# Substitutions in an antibody Fv directed at a bacterial glutaredoxin

The target is a bacterial glutaredoxin, a member of a family of small thiol-disulfide redox proteins. The antibody Fv is modelled against a site in the target's C-terminal half, where a strand and a neighbouring helix present a mix of hydrophobic, polar and charged side chains.

Target sequence: MITRPIILTAEKLFNTTPIERSEEEQAAIDEQTRSMAMYEFQACPYCVKTRRALKRLNLKIECRDALNNQEYKQELTTKGGKFQVPCLRINDKDQDIWMYESSDIIKYLDQRFGSAVS

Starting Fv: VH: QVQLQQSGPRLVRPSQTLSLTCAISGDSVNSNLRGWSWIRQSPSRGLEWLGRTLRIGTPLYDYAVSVKSRITVNPDTSRNQFTLQLNSVTPEDTALYYCARSQLGTKLGGDYLDYWGQGTLVTVSS VL: QSALTQPASVSGSPGQSITISCTGTSSDTGYIDYISWYQQHPDKAPKVLLYEVSKRPSGVSSRFSGSKSGNTASLTISGLQAEDQADYHCSSSASLFSHVFGGGTKLTVL

Co-folded model of the target and the binder:
């Protein structure tokens, strides 16, 4: 119980400065991330690490609480295939992708949004 | 039907760059949710995955740690092919090189190699 | 070195069933959930038999089946035939940016 508030407080204190982009570049990125969602638990250390990457990369990816929301829990378990967080879902007309493992999620986001804009 | 046709030199001198090409028919190198991999095989190391480009909206590149500093995989949409460049080769890079398509399963990271090129035996020697 | 361990060789007689194992390290259970299997005849490229442990691509004989238990995936070949004599490789891409092969198993049909 006490450790959960401490973990969340540390996350807020150690947030990195988000990458800055022009309004046009950011709008293009926000359009791409509209099809994405992050299934998570608020206090999970791996989810904290992943949310820090979202903040650093200035990504507006919807975070879905799979611990307390039964619909998200069921989606993660049945459509994703296992009840494990963090999990990045990419769901658009041509694909429905469920990416587990915080290190993979962060590497994907860094590679796609982190350094080269195109 | 998807086919992968390999081309490139079969003899490369040490310290030079090994360049191989894999031409694709029946699919596009630019297809979303498709990956394009290079693999090599030698008696001492067996099959060894070298690297992959994978398109999820944009091309992503991933390379084996053992060669990461020397390898580049490049898709070429205009010719519908992808290439391997391996810099600063040594005799330990002598192997049978394959290209392959990475087909995603139901989860990312659960890909499999469903179509393979015919293989190119590359010898690195003086 | 491979994170996936296979026996170097197995043998069986025509008509028998044989099983080839592929064992991940105990600290990396993710590799087993994403196992694929490849058949390679001499001087030929590998051909995929199974993916995600037990799923069979279109065109692959139902004589090839897969399972897992603990940290071990298994390829079972039923009704063994002479043309099944080949090398068999397991492989896993336990993450988007990681892909490994087992050492391979030579199957001899006696």

All structures and binding changes described here are computed predictions, not experimental observations. Residues are numbered sequentially along each chain, without an antibody numbering scheme. Each variant is made from and compared with the template, the best design so far, which is initially the starting Fv.

## Heavy-chain L33N

Heavy-chain Leu33, in CDR-H1, rests against target Ile97. For the L33N variant, we would expect binding on par with the template's. The variant cannot be placed reliably, but the tie suggests that this leucine contributes little. The template is unchanged.

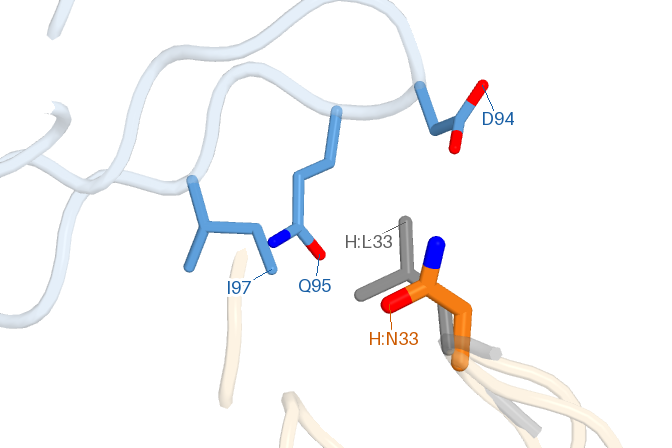
Heavy-chain L33N near target Gln95 and Ile97, with the old side chain gray, the new one orange and target residues blue. In every panel, a dashed line is a polar contact in that particular model; the description keeps to bonds found in a majority of the models.

## Heavy-chain N32E

Heavy-chain Asn32 hydrogen-bonds to target Gln95. When N32E is introduced, predicted affinity holds. The glutamate finds no lasting partner, so the original hydrogen bond appears dispensable. The template keeps asparagine.

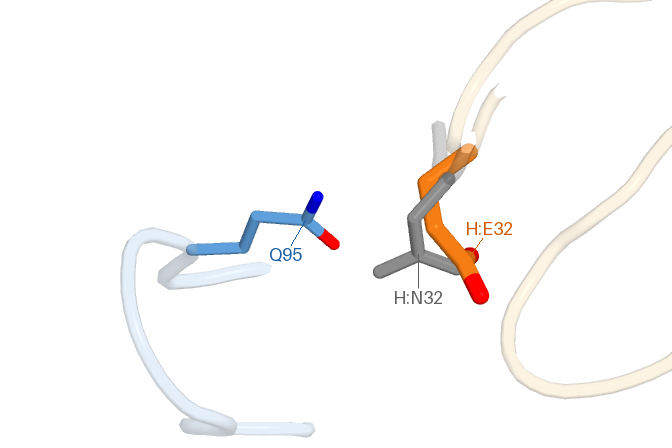
Heavy-chain N32E beside target Gln95.

## Light-chain L96K

Light-chain Leu96, in CDR-L3, lies against target Met99 and makes a backbone hydrogen bond to target Asp104. Against the template, L96K likely loses on binding. Its contacts are uncertain, but a charged lysine is plausibly a poor partner for the nonpolar methionine.

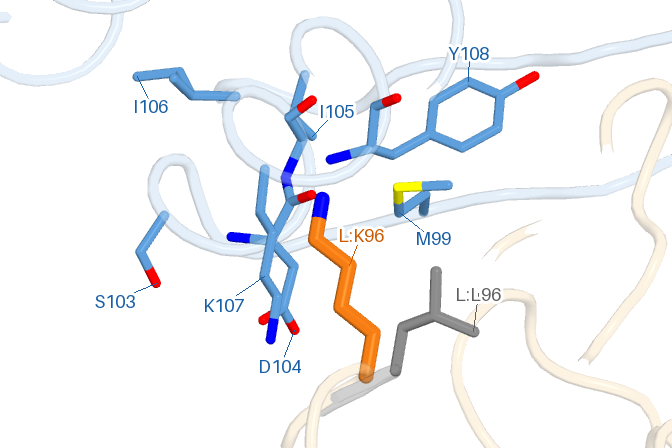
Light-chain L96K, overlaid on the template's pose, near target Met99 and Asp104.

## Light-chain F97Y

Light-chain Phe97 leans on target Lys107. With F97Y, predicted affinity decreases relative to the template. No dependable arrangement emerges, though the added hydroxyl may be hard to accommodate where the ring meets the helix.

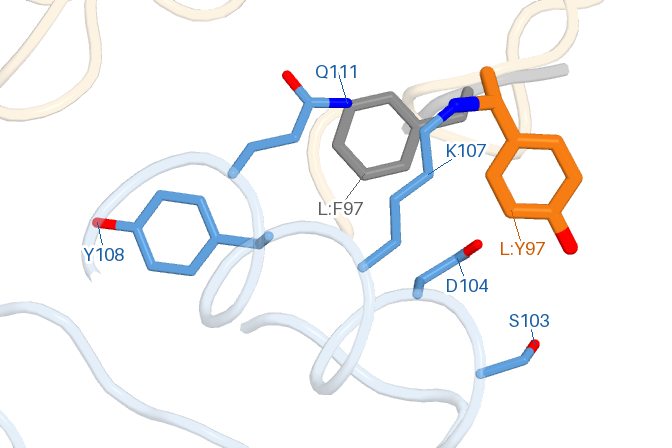
Light-chain F97Y near target Asp104, Lys107 and Tyr108.

## Heavy-chain Y61T

Heavy-chain Tyr61, in CDR-H2, hydrogen-bonds through its backbone to target Gln111. Compared with the template, Y61T is predicted to be weaker. Its placement is uncertain, and since threonine offers the same backbone groups, the original contact does not explain the loss.

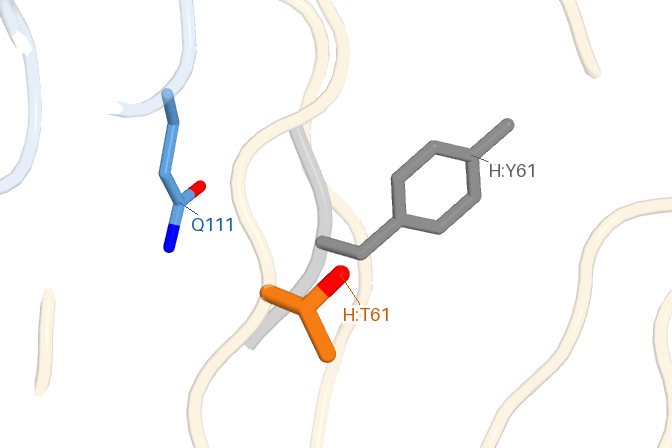
Heavy-chain Y61T beside target Gln111.

## Heavy-chain T58Q

Heavy-chain Thr58 sits against target Arg112. For the T58Q variant, we would expect weaker binding than the template's. The new contacts are unresolved, but a long, flexible glutamine may fit less well than the compact, β-branched threonine.

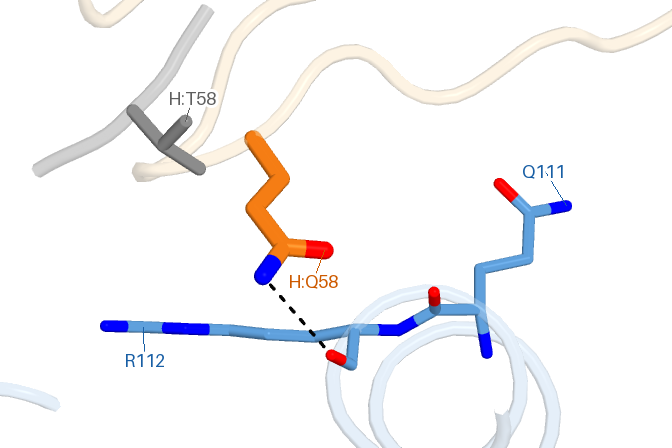
Heavy-chain T58Q near target Gln111 and Arg112.

## Heavy-chain L60N

Heavy-chain Leu60 packs against target Tyr108 and Gln111. When L60N is introduced, predicted affinity falls. The modelled complex is unreliable, although a polar amide probably covers the tyrosine ring less well than leucine does. The starting Fv remains the template.

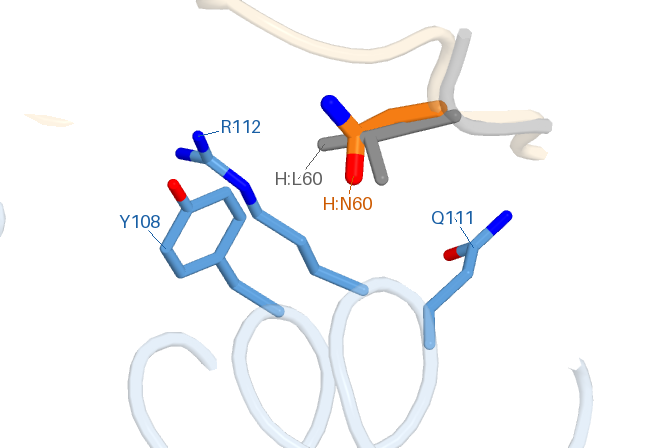
Heavy-chain L60N, overlaid on the template's pose, near target Tyr108 and Gln111.

## Heavy-chain G57I

Heavy-chain Gly57, in CDR-H2, only grazes target Arg112. Against the template, G57I likely wins on binding by a wide margin. The isoleucine settles against target Ile97 and Arg112, probably burying nonpolar surface between strand and helix that glycine leaves uncovered. This variant becomes the template.

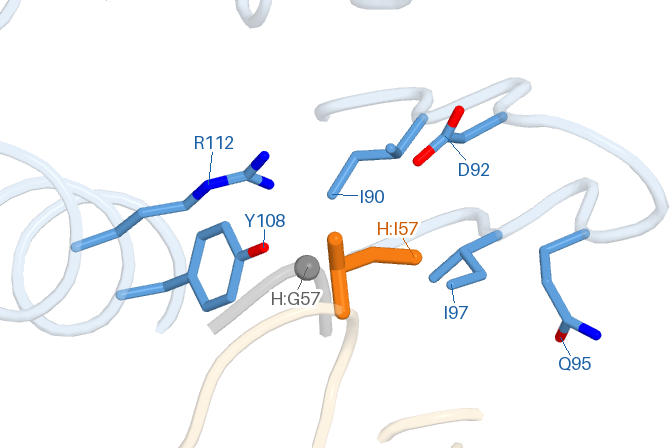
Heavy-chain G57I near target Ile97, Tyr108 and Arg112.

## Heavy-chain L108G

Heavy-chain Leu108, in CDR-H3, contacts target Ile97. With L108G, computed affinity roughly matches the template's. The glycine backbone and light-chain Tyr34 both gain hydrogen bonds to target Lys82, which may offset the lost packing. The substitution is not carried forward.

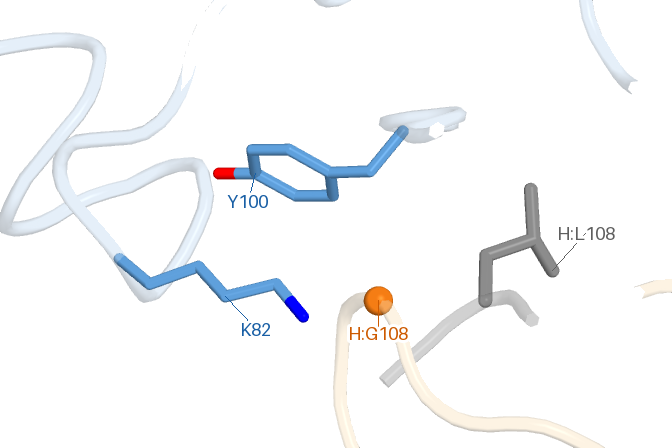
Heavy-chain L108G near target Lys82 and Tyr100, with the template overlaid on the variant's pose.

## Heavy-chain Y61R

Heavy-chain Tyr61 still makes its backbone hydrogen bond to target Gln111. Compared with the template, Y61R is predicted to be far weaker. The variant has no trustworthy pose. Since threonine also loses ground, the aromatic ring may support the loop's shape, although the contacts do not show this.

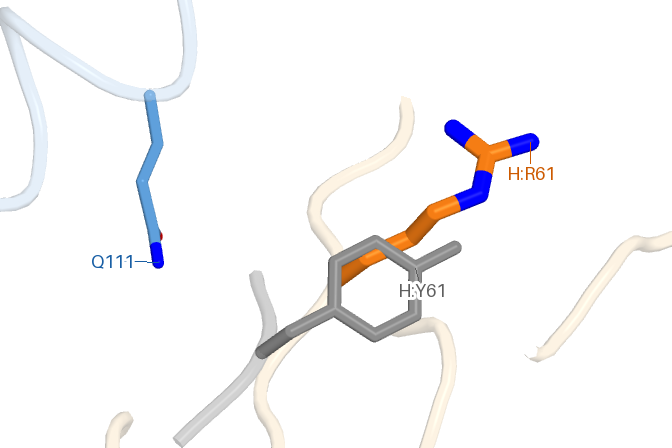
Heavy-chain Y61R beside target Gln111.

## Light-chain S95D

Light-chain Ser95, in CDR-L3, hydrogen-bonds to target Asp104. For the S95D variant, we would expect weaker binding than the template's. The new carboxylate sits close to that of target Asp104, likely replacing a favorable bond with repulsion.

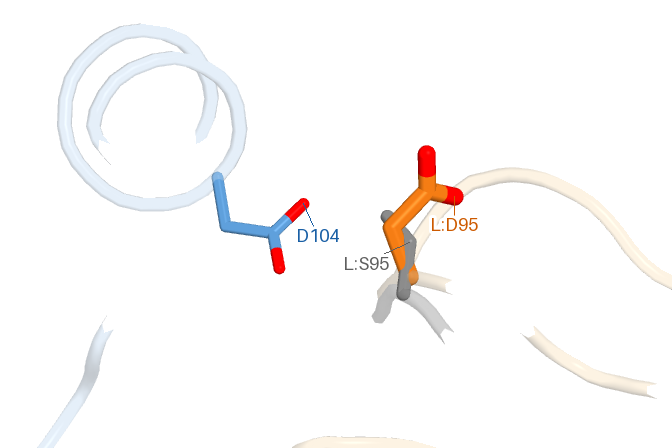
Light-chain S95D beside target Asp104.

## Heavy-chain T58N

Heavy-chain Thr58 rests on target Arg112, as does the adjacent isoleucine. When T58N is introduced, predicted affinity falls sharply. The resulting geometry is uncertain. Both asparagine and the longer glutamine fare poorly, suggesting that threonine's branching or methyl group matters beyond its size.

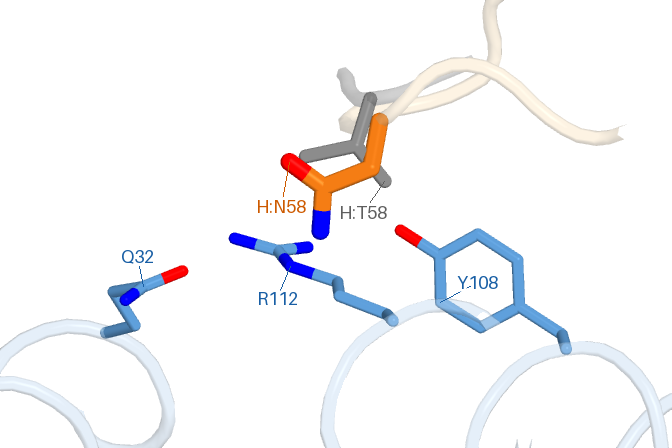
Heavy-chain T58N, overlaid on the template's pose, near target Tyr108 and Arg112.

## Heavy-chain T106Q

Heavy-chain Thr106, in CDR-H3, makes no persistent contact with the target. Against the template, T106Q likely wins on binding. The glutamine also lacks a consistent partner, so direct contacts do not explain the gain. T106Q joins G57I in the template.

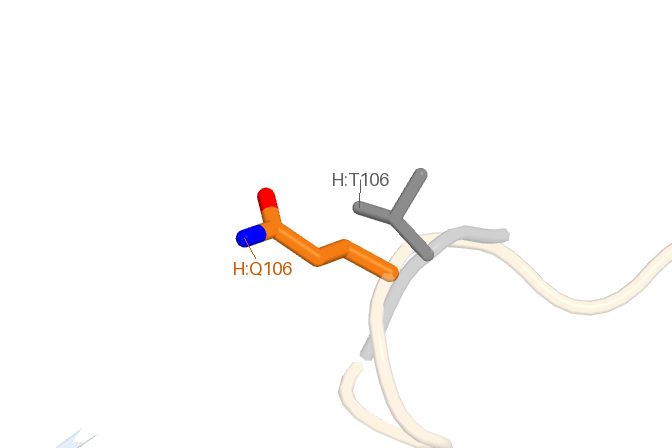
Heavy-chain T106Q, with no target residue close enough to be drawn.

## Heavy-chain K107R

Heavy-chain Lys107 brushes target Gly80 and Trp98. With K107R, predicted affinity is about level with the template's. The arginine lies near the similarly charged target Lys82, and light-chain Ser95 loses its hydrogen bond to target Asp104. These changes apparently cost little overall, and the template keeps lysine.

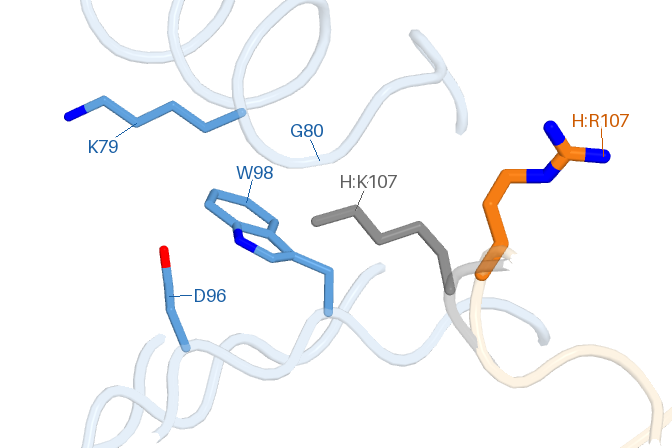
Heavy-chain K107R near target Gly80 and Trp98.

## Light-chain L96I

Light-chain Leu96 now packs against target Met99 and Asp104, with a backbone hydrogen bond to the latter. Compared with the template, L96I is predicted to be far stronger.

Isoleucine keeps the same contacts, and the differences appear elsewhere. Heavy-chain Gln106 now lies against target Asp96 and hydrogen-bonds to its backbone. Heavy-chain Leu60 gains packing with target Gln111, while heavy-chain Leu33 loses its packing with target Ile97. Branching nearer the backbone may adjust how the whole Fv sits while preserving the nonpolar character that lysine gives up. This variant becomes the template.

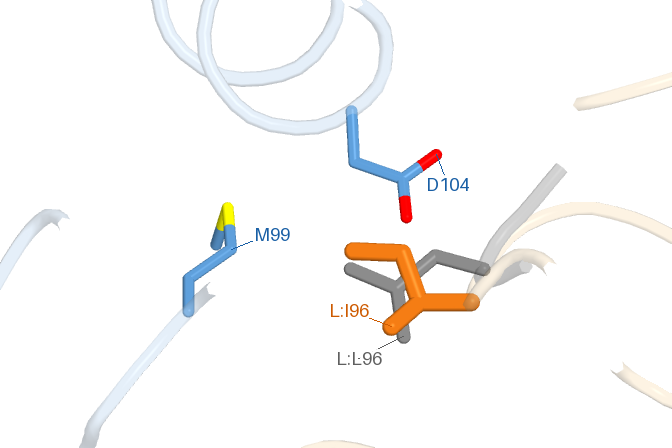
Light-chain L96I near target Met99 and Asp104.

## Heavy-chain I57M

Heavy-chain Ile57 spans target Ile97 and Arg112. For the I57M variant, we would expect binding on par with the template's. Methionine keeps target Ile97 and trades target Arg112 for Asp92 and Gln95, suggesting that hydrophobic bulk matters more here than exact shape. The template keeps isoleucine.

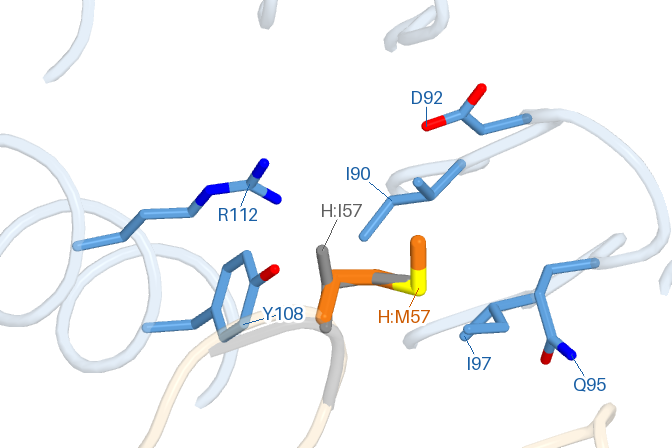
Heavy-chain I57M near target Asp92, Gln95, Ile97 and Arg112.

## Light-chain S95E

In this template, light-chain Ser95 makes only light contact with target Asp104. When S95E is introduced, predicted affinity falls. Like aspartate, glutamate brings negative charge close to target Asp104, and heavy-chain Leu108 also loses its packing against target Trp98. Repulsion is the likely common cause for both acids, and serine stays.

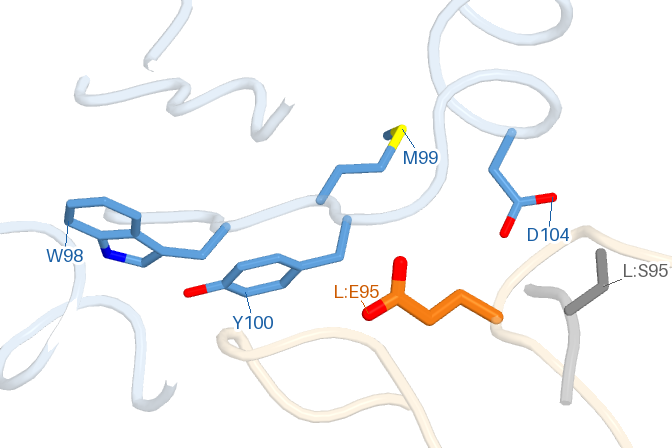
Light-chain S95E near target Trp98 and Asp104.

## Heavy-chain G57I/T106Q with light-chain L96I

The best design overall carries these three substitutions and is predicted to bind far more strongly than the starting Fv, with a confidently modelled interface.

Final Fv: VH: QVQLQQSGPRLVRPSQTLSLTCAISGDSVNSNLRGWSWIRQSPSRGLEWLGRTLRIITPLYDYAVSVKSRITVNPDTSRNQFTLQLNSVTPEDTALYYCARSQLGQKLGGDYLDYWGQGTLVTVSS VL: QSALTQPASVSGSPGQSITISCTGTSSDTGYIDYISWYQQHPDKAPKVLLYEVSKRPSGVSSRFSGSKSGNTASLTISGLQAEDQADYHCSSSASIFSHVFGGGTKLTVL

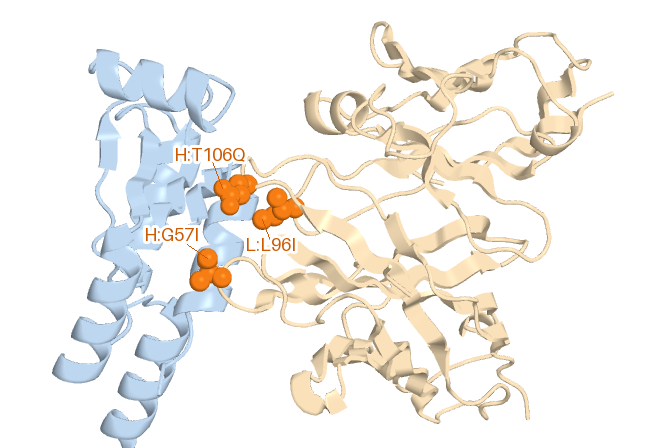
The whole final complex, with the target pale blue, the Fv pale orange and side chains that differ from the start as orange spheres.

The predictions favor a binder that covers target Ile97, Met99 and Tyr108 with nonpolar side chains. Heavy-chain Ile56 lies across this patch, and heavy-chain position 57 favors isoleucine or methionine beside it. Along the helix, heavy-chain Thr58 meets target Arg112, and heavy-chain Leu60 and Tyr61 meet target Gln111. Light-chain position 96 favors isoleucine against target Met99 and Asp104, and light-chain position 97 favors phenylalanine against target Lys107 and Tyr108.

Polar contacts surround this core. Heavy-chain Gln106 reaches target Gln95 and Asp96, and both it and heavy-chain Leu108 pair backbone to backbone with target Trp98. Heavy-chain Asp62 forms a salt bridge with target Lys107, though neither it nor heavy-chain Ile56 is tested by substitution. Heavy-chain positions 32, 33, 107 and 108 each tolerate the one change tried.

The predictions disfavor acids at light-chain position 95, next to target Asp104, as well as lysine at light-chain position 96 and tyrosine at 97. In the heavy chain, they argue against leaving glycine at position 57, placing amide side chains at 58 or asparagine at 60, and replacing Tyr61 with threonine or arginine.